# An antibody Fv against a Streptomyces carrier domain-containing protein

The starting design was an antibody Fv that sat against a largely helical surface of a carrier domain-containing protein from Streptomyces. Nothing here was measured: the structures were predicted, and each reported shift in binding reflected how a computational model rated that variant's interface.

Target sequence: MQKNAGAEATTLPWLQTTVREVLQLAESEEVAARTLRELAATSLQTVGVQYRILRESAVQVEMSELIGDTTVAELAALIDGRRQSAA

Starting design: VH: QVQLQQSGPRLVRPSQTLSLTCAISGDSISSSSEAWSWIRQSPSRGLEWLGRTFYDKKWYNDYAVSVKSRITVNPDTSRNQFTLQLNSVTPEDTALYYCARDTIFPFAGVPLYFDYWGQGTLVTVSS VL: QSALTQPASVSGSPGQSITISCTGTSSDIGSYNFVNWYQQHPDKAPKVLLYEVSKRPSGVSSRFSGSKSGNTASLTISGLQAEDQADYHCSSFDLKTGTVFGGGTKLTVL

In silico complex, binder last:
């Protein structure tokens, strides 16, 4: 009866693509284990990631969560946790 | 040189649909670094952003909460123009309407500022 | 409400400096550096004076400067001139609502 793709499996691939697009990184760039600071995101690019996360996932993340030591993979887990708690 | 030229009726009856058109010259409506907005101005409310359309791999719309149930903004790529439709108008919709180019952050659509504006169209909603 | 608050009017004499305030909340001006200022002369469309708090587009006089502290942004006009008499509008970004504007300030040069 249920056709649920694993929710956690869709967030990290999607977020990696989003980060690569907003930061204008190569499609093959490894981002999951890195922070936005390590990827050299500008302040405007960081807001761009924040805005896309809200638009596409309905989850609000704070700027402090994006400019800190949180990796892209950890950010994906944080988004998934908030989606499940909002249900 | 970018220019925005507005057209449309200046008098609309209550409960009808307000429709305005903005024609763009010197730029493409499909440019991925811009969005195309409608903004209105009245003495009681000042400037009020209403909504926008923009292209980033596909067309997006964003609408202000205050009008979200009544507004449509449509691009017309063949004529390089975009339209405002505001349904079910009341006298509170009487205002000077502007179209404007919204300089956005590419790939994310974050609205930044409005660098080119149309000439304005005063629309009166009255029976 | 995320509407930005500006004084309704400000006046100054030629050669003086004046400052126009724009107060928002922690969700807009307090969180983002996307404060803009627009000048509007009678019967004209607004024209951007400043963006990203303090950046001037090409052709805008260095007499116009901007800053922010906490939830309040400021436009300062030094060396007032008669042509500065106009309406001034601030705007900012709110993550949920997008662009928000202040109520506008009428500047009179006496």
């Amino acid at each position: 009866m249920q056709k649920n793709a694993g929710a956690e499996a869709t967030t990290l691939p999607w977020l990696q693509t989003t980060v690569r697009e907003v930061l204008q990184l190569a499609e093959s760039e490894e981002v999951a284990a890195r922070t936005l600071r390590e990827l050299a995101a500008t302040s405007l690019q960081t807001v761009g990631v924040q805005y896309r996360i809200l638009r596409e996932s309905a989850v609000q993340v704070e700027m402090s969560e994006l400019i800190g030591d949180t990796t892209v993979a950890e950010l994906a887990a944080l988004i998934d946790g908030r989606r499940q708690s909002a249900a | 040189q970018v220019q925005l030229q507005q057209s449309g009726p200046r008098l609309v009856r209550p409960s009808q649909t307000l429709s305005l058109t903005c024609a763009i010259s010197g730029d493409s409506i499909s440019s991925s670094s811009e969005a195309w907005s409608w903004i209105r101005q009245s003495p009681s409310r000042g400037l009020e952003w209403l909504g926008r359309t923009f292209y980033d791999k596909k067309w997006y719309n964003d609408y202000a909460v205050s009008v979200k149930s009544r507004i449509t903004v449509n691009p017309d790529t063949s004529r390089n123009q975009f339209t405002l439709q505001l349904n079910s108008v009341t006298p509170e919709d009487t205002a000077l309407y502007y179209c404007a180019r919204d300089t956005i952050f590419p790939f994310a659509g974050v609205p930044l500022y409005f660098d080119y504006w149309g000439q304005g169209t005063l629309v009166t909603v009255s029976s | 409400q995320s509407a930005l608050t500006q004084p309704a009017s400000v006046s100054g004499s030629p050669g003086q400096s004046i400052t126009i305030s724009c107060t928002g909340t922690s969700s807009d001006i307090g969180s983002y550096n996307f404060v803009n200022w627009y000048q509007q002369h009678p019967d004209k469309a607004p024209k951007v004076l400043l963006y990203e708090v303090s950046k001037r587009p090409s052709g805008v006089s260095s007499r116009f400067s901007g800053s922010k502290s906490g939830n309040t942004a400021s436009l300062t006009i030094s060396g007032l001139q008669a042509e500065d008499q106009a309406d001034y509008h601030c705007s900012s970004f709110d993550l949920k609502t997008g662009t928000v504007f202040g109520g506008g300030t009428k500047l009179t040069v006496l």

Binder residues carry H: or L: for the heavy or light chain and are numbered sequentially, not by an antibody scheme; target residues have no prefix.

CDR-H3 lay across the site, with H:Phe105 and H:Leu112 on Leu44, H:Phe107 on Gln24, H:Ala108 on Gly48, and H:Val110 on Val47 and Tyr51. From the light chain, L:Tyr32 and L:Phe34 met Val47, while L:Phe93 and L:Leu95 met Tyr51. H:Arg52 hydrogen-bonded to Tyr51, and salt bridges joined H:Lys57 to Glu21 and H:Asp62 to Arg55.

## H:Phe107 to Trp

Changing H:phenylalanine 107 to tryptophan left the modelled interaction about as strong as before. The larger ring still rested on Gln24, and the hydrogen bond to target Arg52, made by the backbone, survived. H:Phe54 lost contact with Arg55 at no evident cost. The starting design remained the running best.

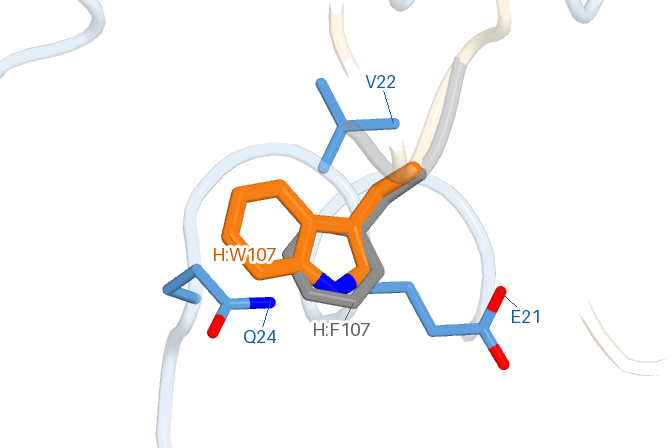
H:phenylalanine 107 to tryptophan, with the old side chain gray, the new one orange, and target Glu21, Val22 and Gln24 blue. Only one of the repeated predictions is pictured each time, with dashes for its possible hydrogen bonds; the text follows the consensus of the predictions, so the two can differ.

## H:Glu34 to Ala

Predicted binding was essentially unchanged by H:glutamate 34 to alanine, which was not kept. Neither side chain at this CDR-H1 position touched the target consistently. Elsewhere, L:Lys96 gained a hydrogen bond to Gln60, while Arg55 lost both H:Phe54 and its salt bridge with H:Asp62. These shifts may have been minor or may have cancelled out.

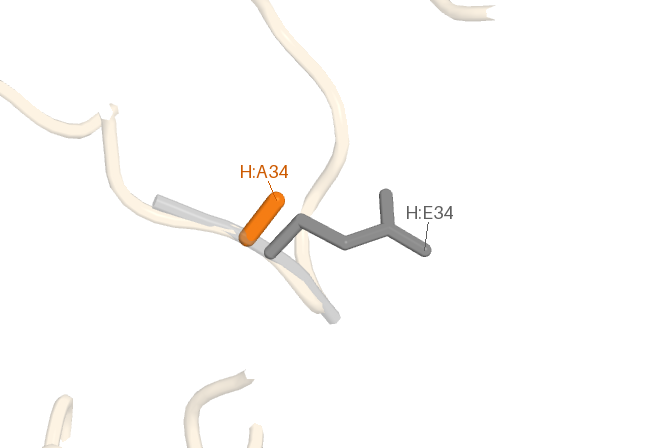
H:glutamate 34 to alanine, with no target residue near enough to draw.

## L:Leu95 to Pro and L:Lys96 to Gly

The mutant combining L:leucine 95 to proline with L:lysine 96 to glycine was predicted to bind far more weakly and was discarded. The leucine had nestled among Gln50, Tyr51, Leu54 and Gln60, whereas the lysine only grazed the last two. The mutant could not be placed reliably. Lost packing or an altered CDR-L3 shape could have been responsible, since proline constrains a backbone and glycine loosens it.

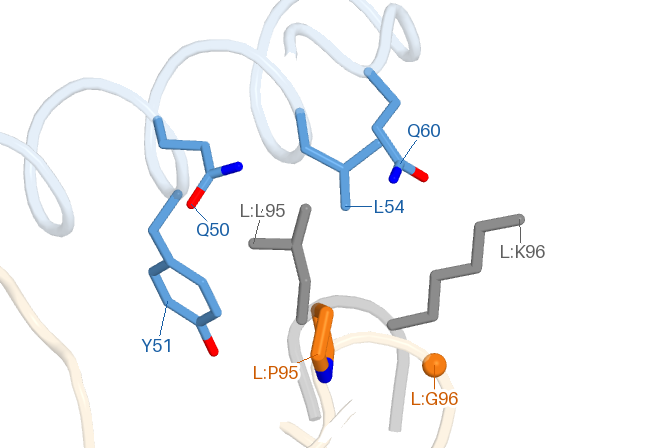
L:leucine 95 to proline and L:lysine 96 to glycine, overlaid on the earlier pose beside Gln50, Tyr51, Leu54 and Gln60.

## L:Tyr32 to Phe and L:Phe93 to Leu

With L:tyrosine 32 to phenylalanine and L:phenylalanine 93 to leucine, the modelled interaction got much weaker. One change removed a hydroxyl from the residue that hydrogen-bonded to Gln50, and the other removed a ring that lay against Tyr51. No dependable binding arrangement emerged, and the pair did not reveal which loss mattered more. Neither was retained.

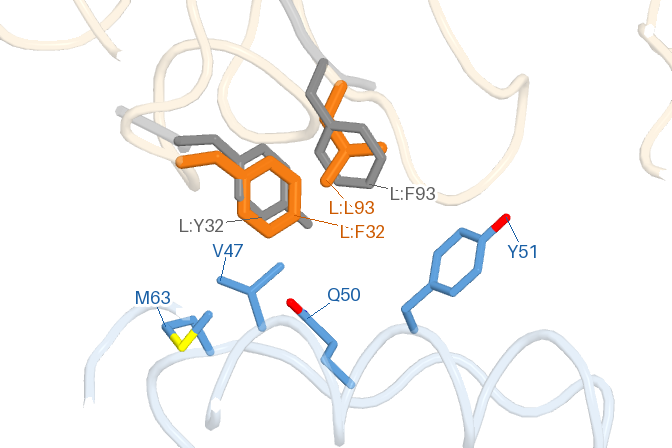
L:tyrosine 32 to phenylalanine and L:phenylalanine 93 to leucine, near Val47, Gln50, Tyr51 and Met63.

## H:Gly109 to Pro and L:Phe34 to Arg

Pairing H:glycine 109 to proline with L:phenylalanine 34 to arginine greatly weakened the modelled interaction, so the starting design stood. The proline pressed on Tyr51, which glycine had only brushed, and H:Asp62 gained a hydrogen bond to that tyrosine. However, where phenylalanine had covered Leu44 and Val47, arginine scarcely reached Leu44. A charge probably suited this hydrophobic patch poorly, although the proline may also have strained CDR-H3.

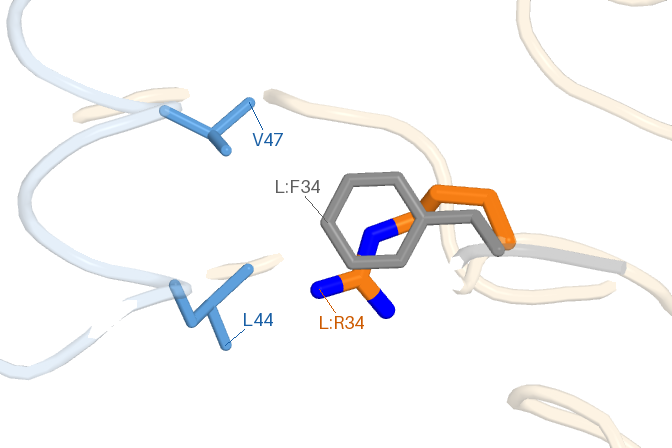
L:phenylalanine 34 to arginine, beside Leu44 and Val47.

## H:Tyr60 to Asn and H:Phe105 to Leu

The mutant carrying H:tyrosine 60 to asparagine and H:phenylalanine 105 to leucine was predicted to bind more tightly and became the running best. Both the old and new residues at H:60 only skimmed Arg55. H:Leu105 kept the contact with Leu44 but gave up Gln45, and H:Phe107 gained packing against Glu21. A smaller hydrophobic side chain may have let the loop settle better, but neither change was tested alone.

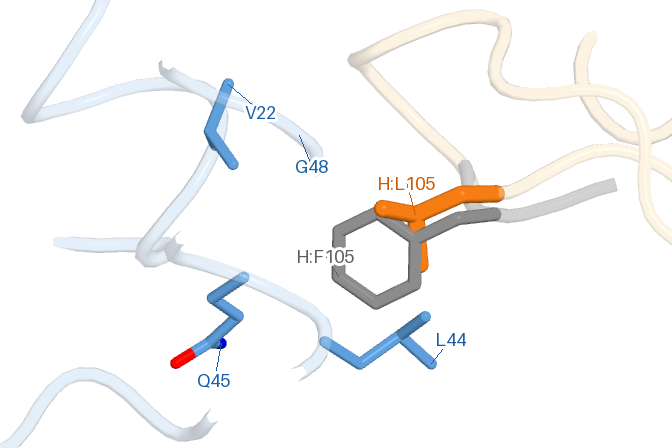
H:phenylalanine 105 to leucine, with Val22, Leu44, Gln45 and Gly48.

## L:Phe34 to Leu

Changing L:phenylalanine 34 to leucine made the modelled interaction stronger, and the change joined the running best. Leucine stayed on Leu44 and released Val47, while the packing of H:Leu112 on Leu44, seen in the starting design, reappeared. A compact nonpolar residue plausibly allowed both chains to close around Leu44. The gain came even though H:Lys57 now lay near the similarly charged target Arg52.

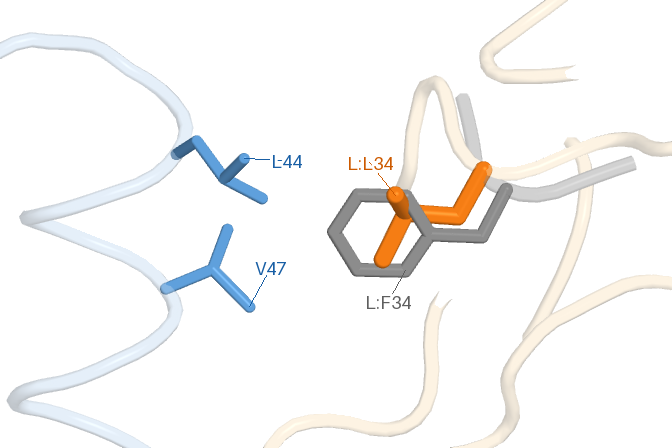
L:phenylalanine 34 to leucine, beside Leu44 and Val47.

## H:Pro111 to Tyr and L:Leu95 to Ser

Far weaker binding was predicted for H:proline 111 to tyrosine together with L:leucine 95 to serine, and both were dropped. The proline had made only glancing contact with Tyr51 but may have shaped CDR-H3. Small, polar serine was unlikely to replace leucine's packing around Tyr51 and Leu54. With no trustworthy placement of the mutant, both explanations remained open.

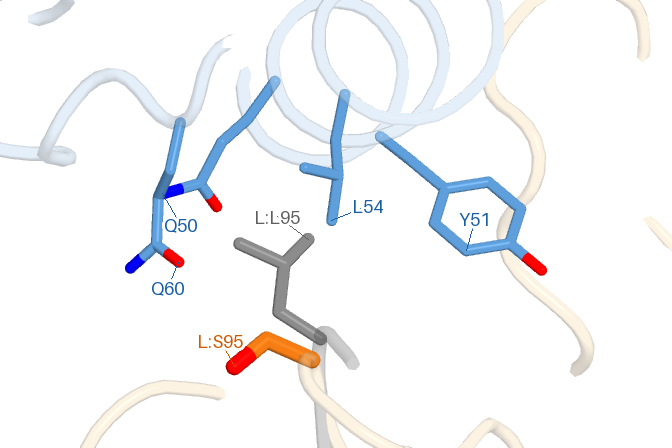
L:leucine 95 to serine, overlaid on the earlier pose beside Gln50, Tyr51, Leu54 and Gln60.

## H:Arg52 to Asp and H:Ala108 to Met

After H:arginine 52 to aspartate and H:alanine 108 to methionine, the modelled interaction got much weaker, leaving the running best unaltered. Aspartate removed a positive charge near Arg55, but lost the hydrogen bond to Tyr51 and found no stable partner. Methionine added Gln45 to alanine's contacts with Val22 and Gly48, while H:Phe107 left Gln24. New contacts from H:Asp62 to Tyr51 and L:Tyr32 to Met63 evidently did not compensate.

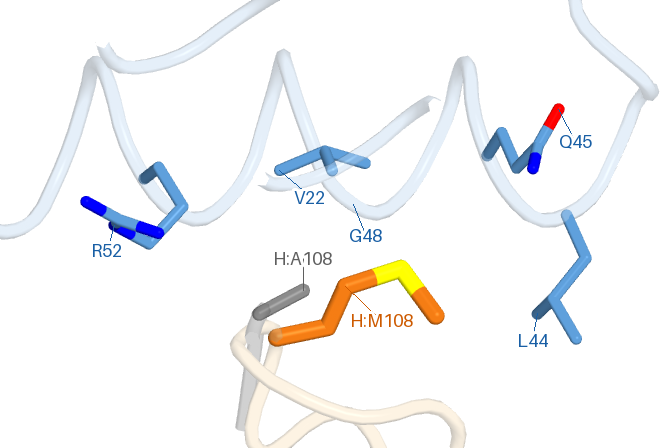
H:alanine 108 to methionine, among target Val22, Leu44, Gln45, Gly48 and Arg52.

## H:Asn60 to Glu and H:Ala108 to Met

Combining H:asparagine 60 to glutamate with H:alanine 108 to methionine gave a mutant predicted to bind more weakly, which was set aside. The glutamate lay near Glu56, where repulsion was likely. Methionine again reached Gln45, H:Asp62 again bonded to Tyr51, and H:Phe107 again lost Gln24; H:Leu112 also left Leu44. The recurring loss at Gln24 suggested that bulk over Gly48 displaced the loop, though methionine's own cost was not isolated.

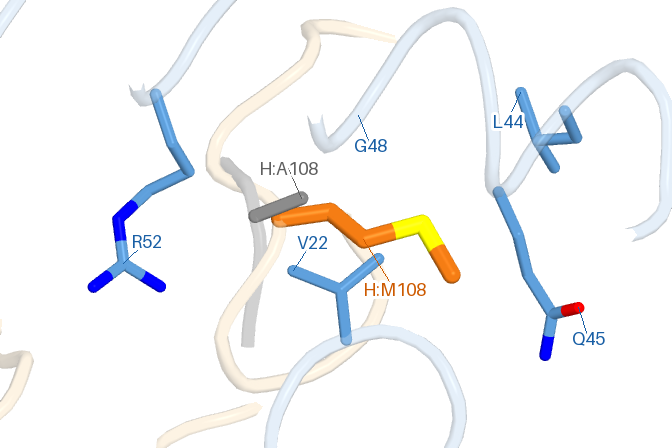
H:alanine 108 to methionine, with target Val22, Leu44, Gln45, Gly48 and Arg52.

## L:Leu95 to Phe

The single change of L:leucine 95 to phenylalanine weakened predicted binding sharply and was rejected. The Fv adopted a different pose, with the new ring on Val22 and Gln24, away from Gln50, Tyr51, Leu54 and Gln60. The original niche apparently accommodated a branched side chain better than a broad, rigid ring.

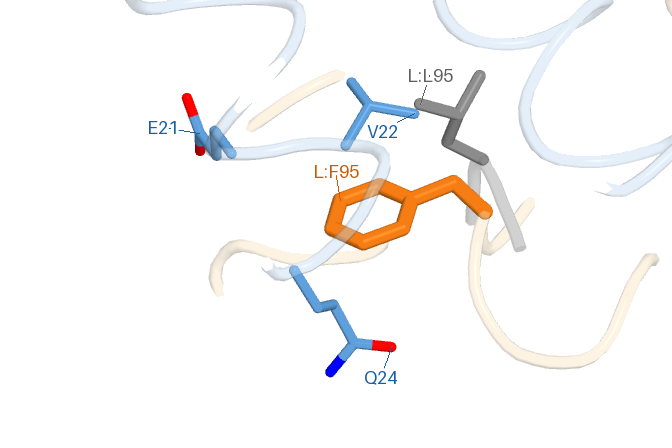
L:leucine 95 to phenylalanine near Glu21, Val22 and Gln24, with the old binder superimposed on the new pose.

## H:Arg52 to Phe and H:Gly109 to Phe

With H:arginine 52 to phenylalanine and H:glycine 109 to phenylalanine, the Fv was predicted to bind more weakly, and neither change was carried forward. H:Phe109 leaned on target Arg52, and H:Lys57 was no longer close to that positive charge. H:Phe52, however, made no lasting contact. Losing the hydrogen bond to Tyr51 was one plausible cost, and losing glycine's flexibility was another.

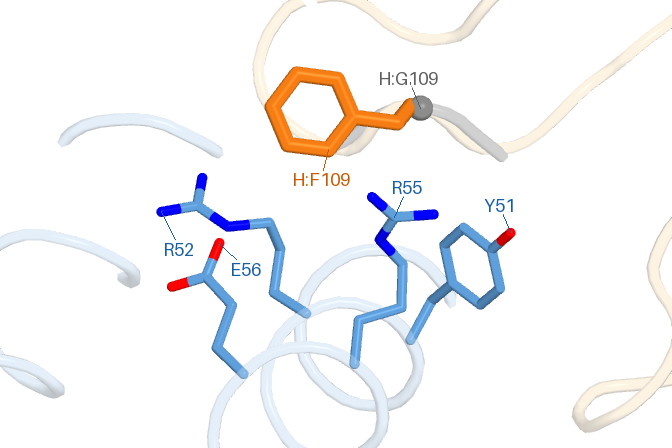
H:glycine 109 to phenylalanine, near target Tyr51, Arg52, Arg55 and Glu56.

## L:Leu95 to Tyr

Changing L:leucine 95 to tyrosine made the modelled interaction far weaker, so leucine stayed. The pose shifted, placing tyrosine on Val22 instead of in the niche beside Tyr51 and Leu54. Because phenylalanine had behaved similarly, ring size and shape seemed a likelier cause than the hydroxyl.

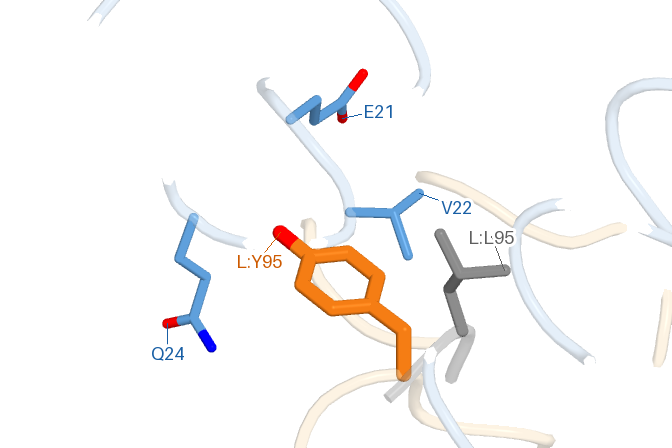
L:leucine 95 to tyrosine near Glu21, Val22 and Gln24, with the old binder superimposed on the new pose.

## L:Phe93 to Leu

On its own, L:phenylalanine 93 to leucine gave weaker predicted binding and was not adopted. Leucine lost the packing on Tyr51 and merely brushed Val47, while L:Leu95 lost Gln60. The aromatic ring therefore appeared to matter, and its removal probably contributed to the earlier decline when L:Tyr32 was changed alongside it.

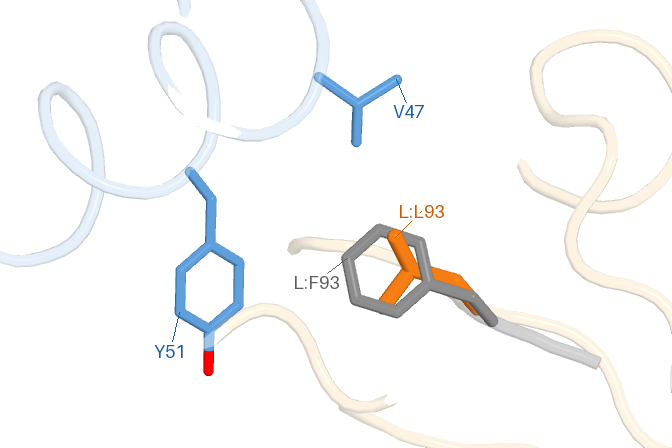
L:phenylalanine 93 to leucine, beside Val47 and Tyr51.

## H:Val110 to Glu

The mutant with H:valine 110 to glutamate was predicted to bind much more weakly and was not kept. Valine had lain against Val47 and Tyr51, whereas the mutant had no well-defined position on the target. Burying a carboxylate against this largely nonpolar surface was probably too costly.

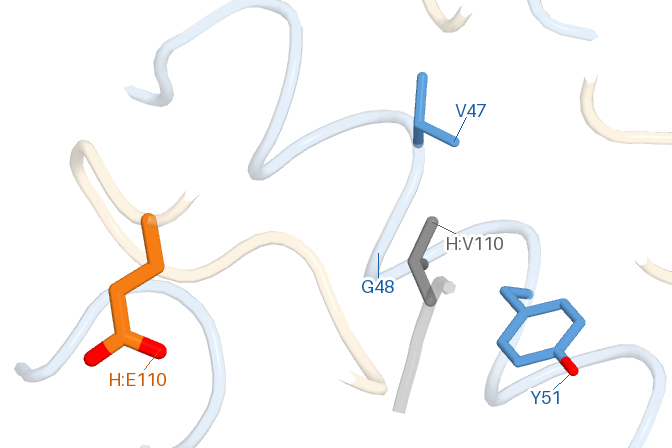
H:valine 110 to glutamate, overlaid on the earlier pose beside Val47, Gly48 and Tyr51.

## The final design and the target's preferences

The overall best design carried H:tyrosine 60 to asparagine, H:phenylalanine 105 to leucine and L:phenylalanine 34 to leucine. It was predicted to bind more tightly than the start, with moderate confidence in its modelled interface.

Final design: VH: QVQLQQSGPRLVRPSQTLSLTCAISGDSISSSSEAWSWIRQSPSRGLEWLGRTFYDKKWNNDYAVSVKSRITVNPDTSRNQFTLQLNSVTPEDTALYYCARDTILPFAGVPLYFDYWGQGTLVTVSS VL: QSALTQPASVSGSPGQSITISCTGTSSDIGSYNLVNWYQQHPDKAPKVLLYEVSKRPSGVSSRFSGSKSGNTASLTISGLQAEDQADYHCSSFDLKTGTVFGGGTKLTVL

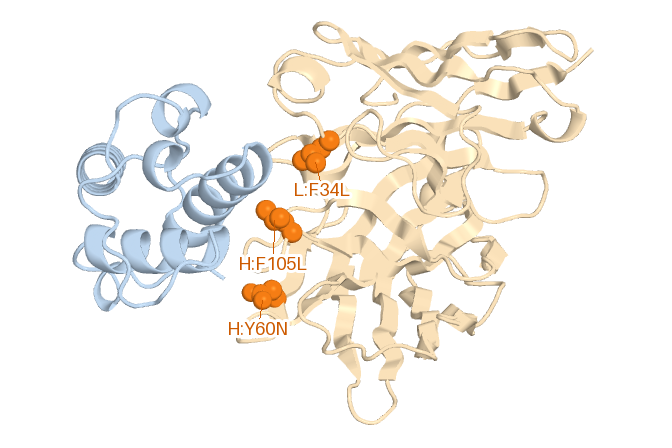
The final complex, with the target pale blue, the binder pale orange, and side chains differing from the start as orange spheres.

The predictions favored aliphatic side chains around Leu44, supplied by H:Leu105, H:Leu112 and L:Leu34. Around Tyr51 they favored an aromatic ring at L:93, leucine at L:95 and nonpolar valine at H:110. The best design also kept small H:Ala108 over Gly48, an aromatic at H:107, hydrogen bonds from H:Arg52 to Tyr51 and L:Tyr32 to Gln50, and the salt bridges of H:Lys57 and H:Asp62, although the need for each was not tested separately.

The predictions most clearly disfavored aromatic rings at L:95, a negative charge at H:110 and loss of the ring at L:93. Paired changes argued more tentatively against arginine at L:34, proline or serine at L:95, an acid at H:60, replacement of H:Arg52, and larger residues at H:108 or H:109.